# A helical minibinder against UPF0434 protein HYX02_03005

We begin with a hydrophobic patch, formed by a short helix and neighboring loops and edged with charged residues. This is the surface that our 81-residue minibinder covers on UPF0434 protein HYX02_03005, from Candidatus Woesearchaeota. All structures and binding effects here are computed estimates, which experiments would have to confirm.

Our target: MPKNKQKNIEEPIPKDLFDILACPLCRGDLEYTKDKKGLICAGCGAKYPIEEGIPVLLPPKGKSLKYYQ

Our starting binder: PPHLSAAERRARRRLFMRIMRRVLRRMKRKIRRMRRAGASRREVRAFKREIREKIIMLAIMIAHSPRAFERAAKRLIAELG

Folding the sequences together gives this model.
């Protein structure tokens, strides 16, 4: 049975969507936190919350958004 | 920065999921059509990469502006056919 990179858990994010997402800062792979309330980039360590099933890929606090402001 | 009410967050979730489900369906359909037309594995990967970038932008936009999200999503859905 091939392991598809997804966790076998009650995922807040649909599997198809999770498989295509990547870190908005470095494009590294994303992983769920243990409590499934967030995502962590395996490449750069950035953390993103999951709010009601939405991966909020906006860097926290907006201070990391200097390039987007 | 404005904070959303619980009702606004639920509406945002519904919008996001509705749109993302549609985008993914259209992307999968487009990939099948590309393969039937003889597209190489390299061409399919490049397409997936392009769509991934747009999906990442949508996930950024929904956190900030549901209106901008909706406009960008409609454009992407139209591009996907």
């Amino acid at each position: 049975m091939p392991k598809n990179k997804q966790k076998n858990i009650e995922e807040p994010i649909p599997k198809d969507l999770f498989d295509i997402l990547a870190c908005p800062l470095c494009r590294g792979d994303l992983e769920y936190t243990k409590d499934k309330k967030g995502l962590i980039c395996a490449g750069c360590g950035a953390k993103y919350p999951i709010e009601e099933g939405i991966p909020v890929l906006l860097p926290p606090k907006g201070k990391s958004l200097k390039y987007y402001q | 920065p404005p904070h959303l009410s619980a009702a606004e967050r639920r509406a945002r979730r519904r919008l996001f999921m509705r749109i993302m489900r549609r985008v993914l369906r259209r992307m999968k359909r487009k990939i099948r059509r590309m393969r039937r037309a003889g597209a190489s594995r390299r061409e399919v990967r490049a397409f997936k990469r392009e769509i991934r970038e747009k999906i990442i932008m949508l996930a950024i936009m929904i956190a900030h502006s549901p209106r901008a999200f909706e406009r960008a999503a409609k454009r992407l859905i139209a591009e996907l056919g």

Each trial mutates the best design so far, which we call the reference, and is compared with it.

## The hydrophobic patch and its acidic rim

We start with R52->K, in the binder's second helix, where arginine lies against target I20 and A22. With lysine present, the binder's hold is predicted to loosen. Of those contacts it keeps only I20, perhaps because the smaller side chain cannot span both.

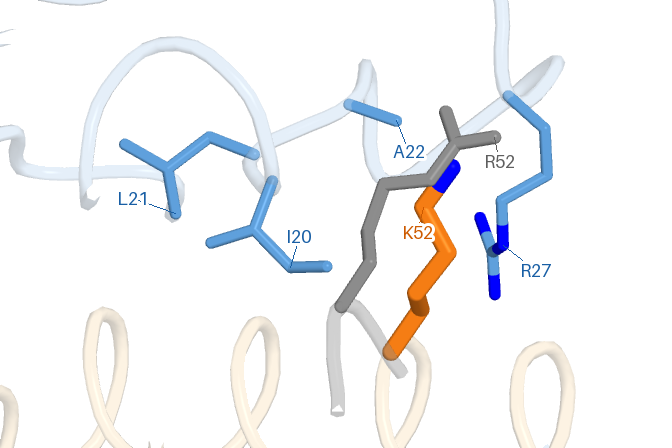
R52->K near target I20, L21, A22 and R27, with the old side chain gray, the new one orange and target residues blue. Dashes in these pictures mark polar contacts in a single prediction; only those that persist from model to model count as bonds in the text.

In the first helix, R9->P replaces an arginine that forms a salt bridge with target E52. Here predicted binding stays about steady, and we keep the reference. Proline still touches E52, so the bridge seems dispensable in this setting.

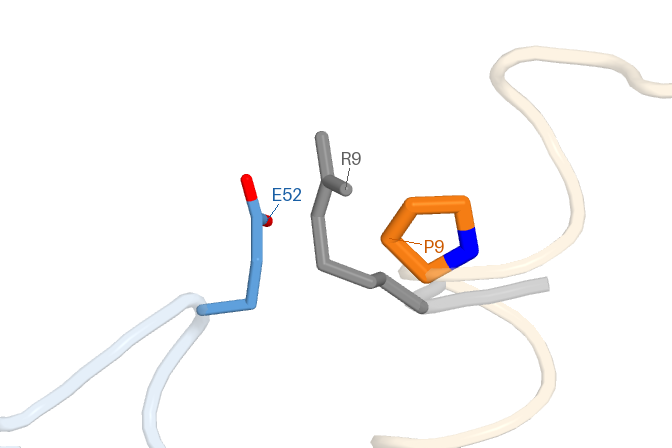
R9->P beside target E52.

Now take R52->M + H64->I. The arginine meets target I20 and A22, while the histidine grazes target L58. The pair reduces predicted affinity. Methionine shifts to target L21 and A22, isoleucine finds no stable partner, and binder R49 approaches target R27. Repulsion between those positive charges may contribute, as may lost packing by binder M27, E53 and A59.

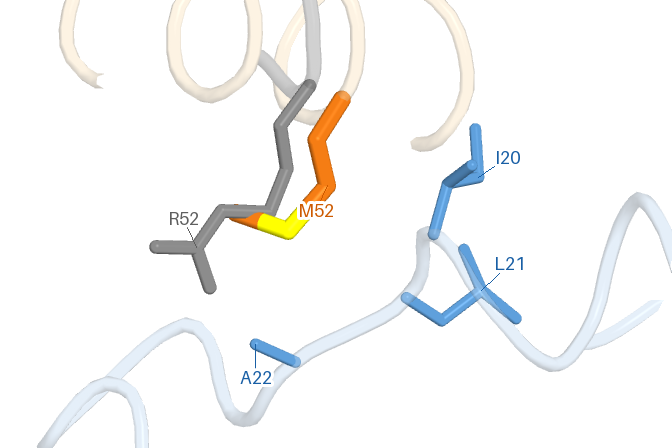
R52->M near target I20, L21 and A22, with the old binder laid onto the new pose.

L24->P + I55->N changes a first-helix leucine resting on target D16 and L17, and a second-helix isoleucine on target I20. With both present, the modelled hold loosens greatly, and no reliable bound arrangement emerges. Proline can break a helix and asparagine suits an oily patch poorly, so either could be responsible.

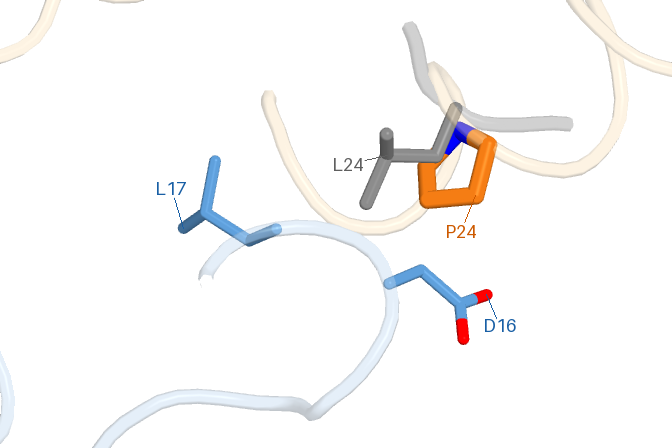
L24->P near target D16 and L17, with the variant laid onto the earlier pose.

In M17->T + I55->L, the methionine covers target P14 and G53, and the isoleucine meets target I20. Here computed binding falls sharply, leaving the binder's placement uncertain. Threonine may be too short, or leucine's different branching may fit badly.

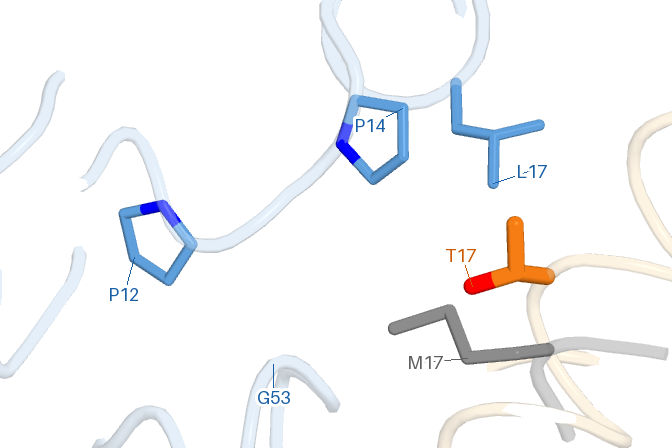
M17->T near target P12, P14, L17 and G53.

I55->W + I56->W changes neighbors, the first touching target I20 and the second target A22 and P24. These substitutions reduce predicted affinity. The binder sits differently, with W55 on target L21 and L57, and W56 on target A22 and R27, also hydrogen bonding to the target's C23 backbone. The large rings probably force a less favorable fit despite their new contacts.

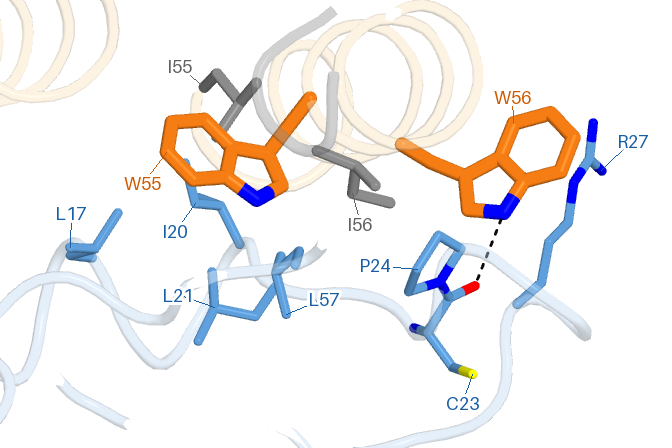
I55->W + I56->W among target L17, I20, L21, C23, P24, R27 and L57.

R52->K + I62->L revisits the arginine on target I20 and A22, along with an isoleucine that brushes target I54. Together they are expected to loosen the hold greatly, and the complex cannot be modelled with confidence. Lysine alone costs less, which suggests that the leucine adds to the damage.

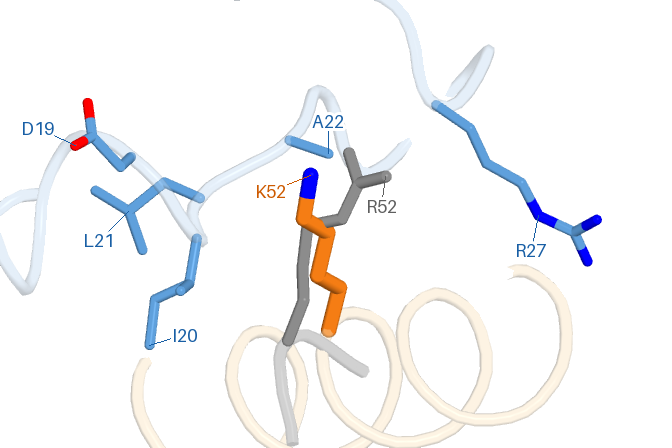
R52->K near target D19, I20, L21, A22 and R27.

Back on the first helix, R9->Y + M20->I alters the partners of target E52 and L17, respectively. Here predicted binding drops steeply, with no dependable pose. Since position 9 tolerates proline, we might suspect the stiffer, branched isoleucine, but tyrosine's bulk could also matter.

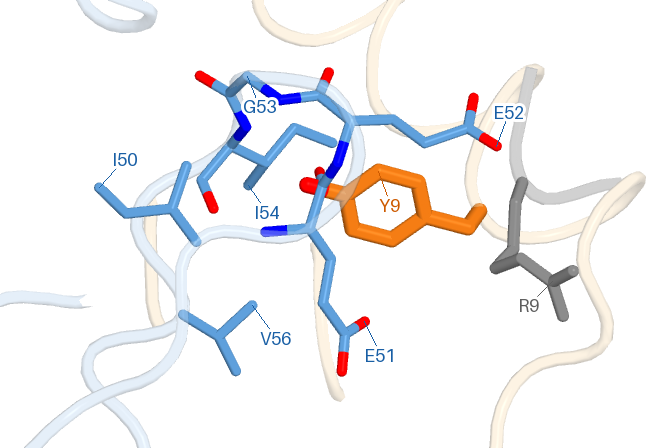
R9->Y near target I50, E51, E52, G53, I54 and V56, with the variant laid onto the earlier pose.

I62->D changes only the residue that skims target I54. The substitution reduces modelled affinity. Aspartate makes no lasting contact, and binder M17 leaves target G53, although binder L24 and M57 gain target I20 and Y68. A charge here may disturb how the binder's helices sit together.

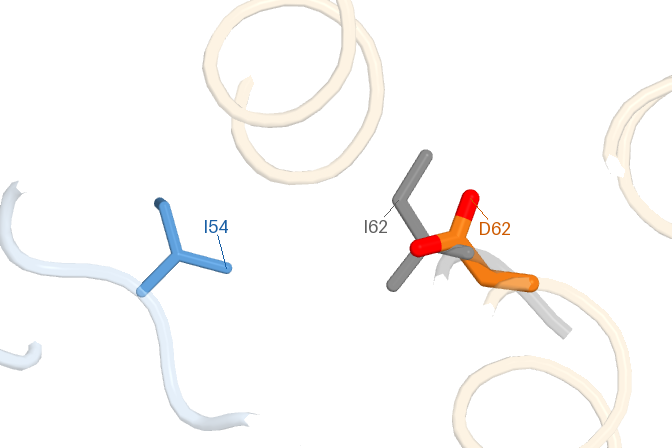
I62->D beside target I54.

## The second helix and positions outside the contact face

Next comes A63->Q + K74->E. The alanine touches target L58, while the lysine, on the third helix, has no regular target partner. With both mutations present, the predicted hold tightens, and this becomes our reference. Q63 lies against target V56, and E74 makes no steady contact. Glutamine's reach may help, or glutamate may ease the binder's excess positive charge; we cannot separate the two.

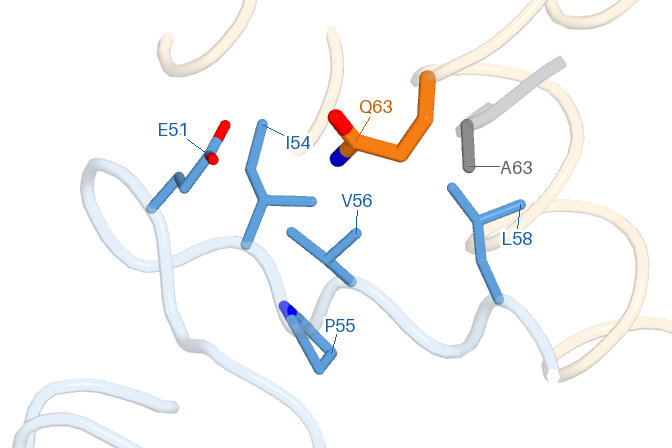
A63->Q near target E51, I54, P55, V56 and L58.

From there we try I56->L + I60->N. In this reference, I56 touches target A22, P24 and L57, and I60 touches target L57 and Y68. Here the pair lowers computed binding. Leucine retains only target L57, asparagine meets target L58, and binder R52 nears the like-charged target R27. Thinner hydrophobic coverage is a plausible cause.

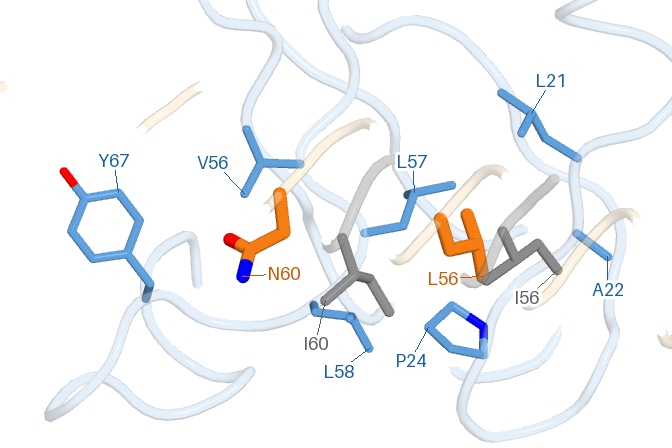
I56->L + I60->N among target L21, A22, P24, V56, L57, L58 and Y67.

I51->V trims a side chain with no consistent target contact. The substitution is roughly neutral for predicted affinity and is not carried forward. Valine just reaches target I20, while binder R12 loses its packing against target I54. The position appears peripheral.

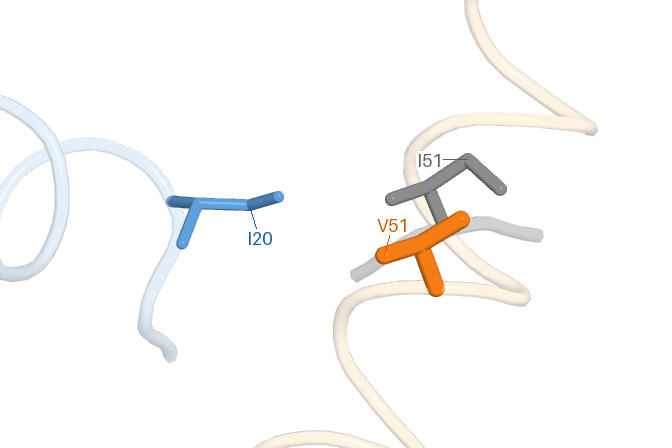
I51->V beside target I20.

I19->E + M61->I changes residues on the first and second helices, neither in steady contact with the target. Provided both are present, the hold is predicted to tighten, so we adopt this reference. Neither new residue engages the target, and binder E53 loses its packing against target R27. The contacts do not explain this gain.

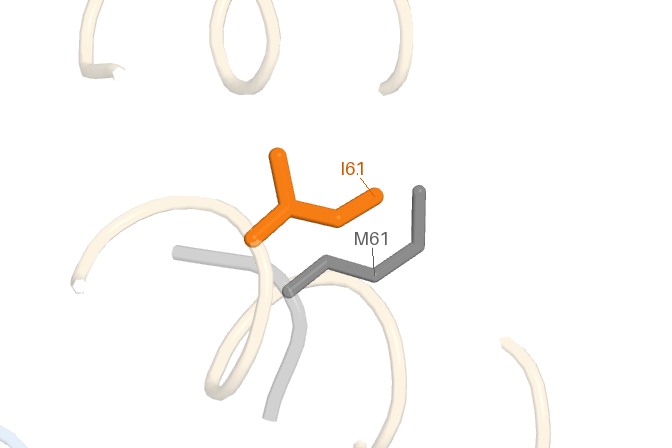
M61->I, with no target residue close enough to be drawn.

## The two helices across the target's loops

Consider R9->G + R21->L. By now R9 only grazes target E52, and R21 has no stable target partner. Here the mutations lower predicted binding. The new leucine reaches target P14, glycine still grazes E52, and second-helix packing shifts. Binder R13 loses its hydrogen bond to the target's E52 backbone, possibly because glycine makes the helix less rigid, though leucine may share the blame.

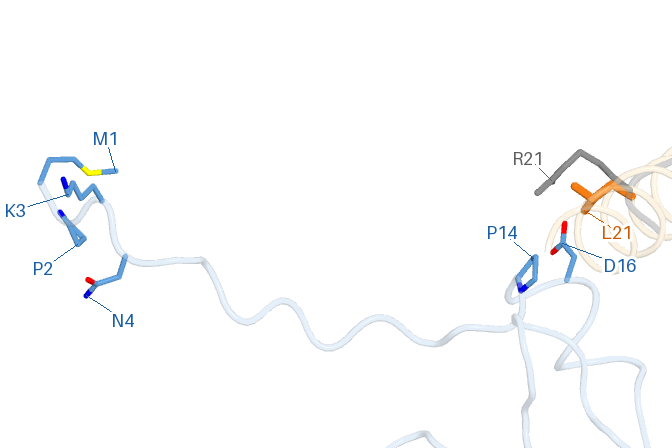
R21->L near target M1, P2, K3, N4, P14 and D16.

K28->R + I56->F replaces a lysine salt-bridged to target D16 and an isoleucine now resting on target L57. The substitutions greatly reduce modelled affinity, and no convincing pose remains. Arginine preserves the charge, so crowding by the aromatic ring is a reasonable guess, though neither mutation is tested alone.

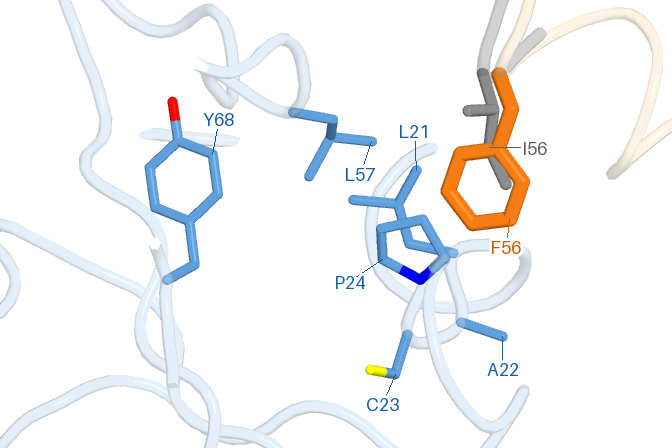
I56->F among target L21, A22, C23, P24, L57 and Y68.

R21->L + I56->L again changes the unpartnered arginine, this time with the isoleucine on target L57. With both leucines present, the expected hold loosens. Binder L21 meets target P14, while binder L56 trades target L57 for target L21, A22 and R27. Position 56 may prefer isoleucine's shape, but each leucine also appears in another losing pair.

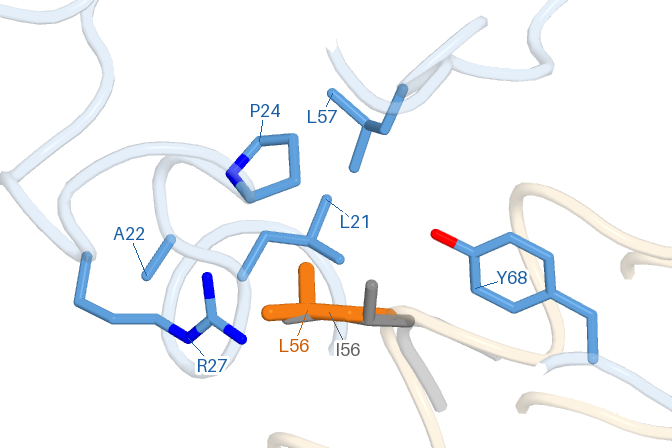
I56->L near target L21, A22, P24, R27, L57 and Y68.

In F16->V + E53->N, the phenylalanine nestles among target L17, I54 and P55, and the glutamate forms a salt bridge with target R27. Here computed binding falls a long way, and the binder cannot be placed reliably. Losing the ring, the charge pair or both probably removes an anchor.

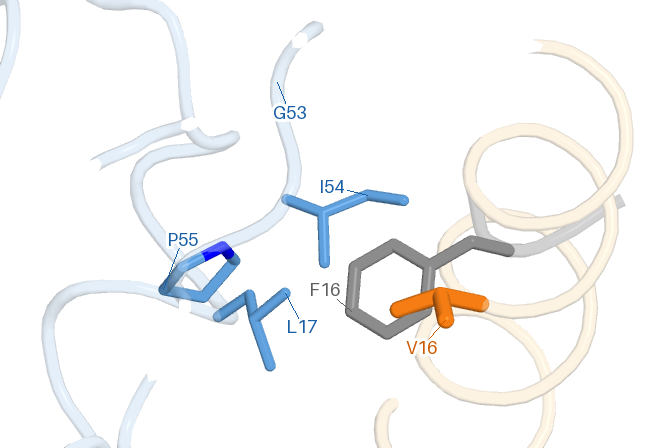
F16->V near target L17, G53, I54 and P55.

A59->I replaces a second-helix alanine that only lightly touches target P55 and L57. The substitution enhances predicted affinity and becomes the reference. Isoleucine packs against both residues and target L21, apparently filling hydrophobic space that alanine leaves open. Binder R9 regains its bridge to target E52 and binder E53 its packing on target R27, while binder F16 gives up target P55.

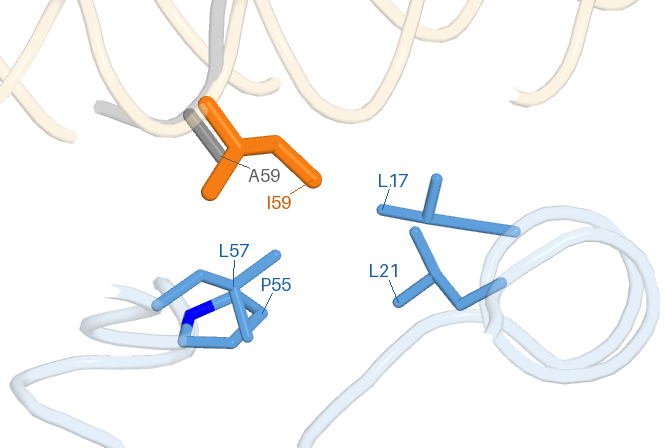
A59->I among target L17, L21, P55 and L57.

## The whole interface

Our best design carries I19->E + A59->I + M61->I + A63->Q + K74->E. It is predicted to bind far better than the start, with a confidently modelled interface.

Its sequence: PPHLSAAERRARRRLFMREMRRVLRRMKRKIRRMRRAGASRREVRAFKREIREKIIMLIIIIQHSPRAFERAAERLIAELG

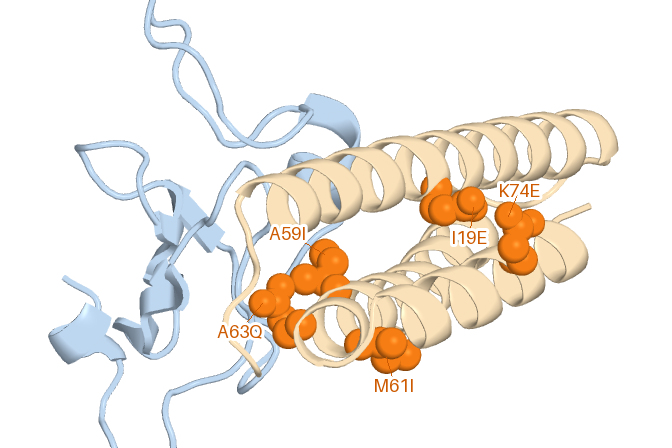
The final complex, with the target pale blue, the binder pale orange and side chains that differ from the start as orange spheres.

So what does this target want? The predictions favor a fitted hydrophobic center. On the first helix, F16, M17, L24 and M27 cover target P14, L17, I20 and I54. On the second, isoleucines at 55, 59 and 60 cover target I20, L21, P55, L57 and L58, followed by binder Q63 and H64 on target V56 and L58. Only I59 earns individual credit for a gain, since the other retained mutations arrive in pairs.

Around that center, the predictions favor arginine at binder position 52 for packing, and complementary charges, with binder K28 facing target D16 and binder E53 facing target R27. The bridge from binder R9 seems optional. They argue against aspartate at binder position 62 and, more tentatively because the mutations are paired, against proline in the middle of the first helix, shrinking F16, replacing I55 or I56, and putting asparagine on the hydrophobic patch.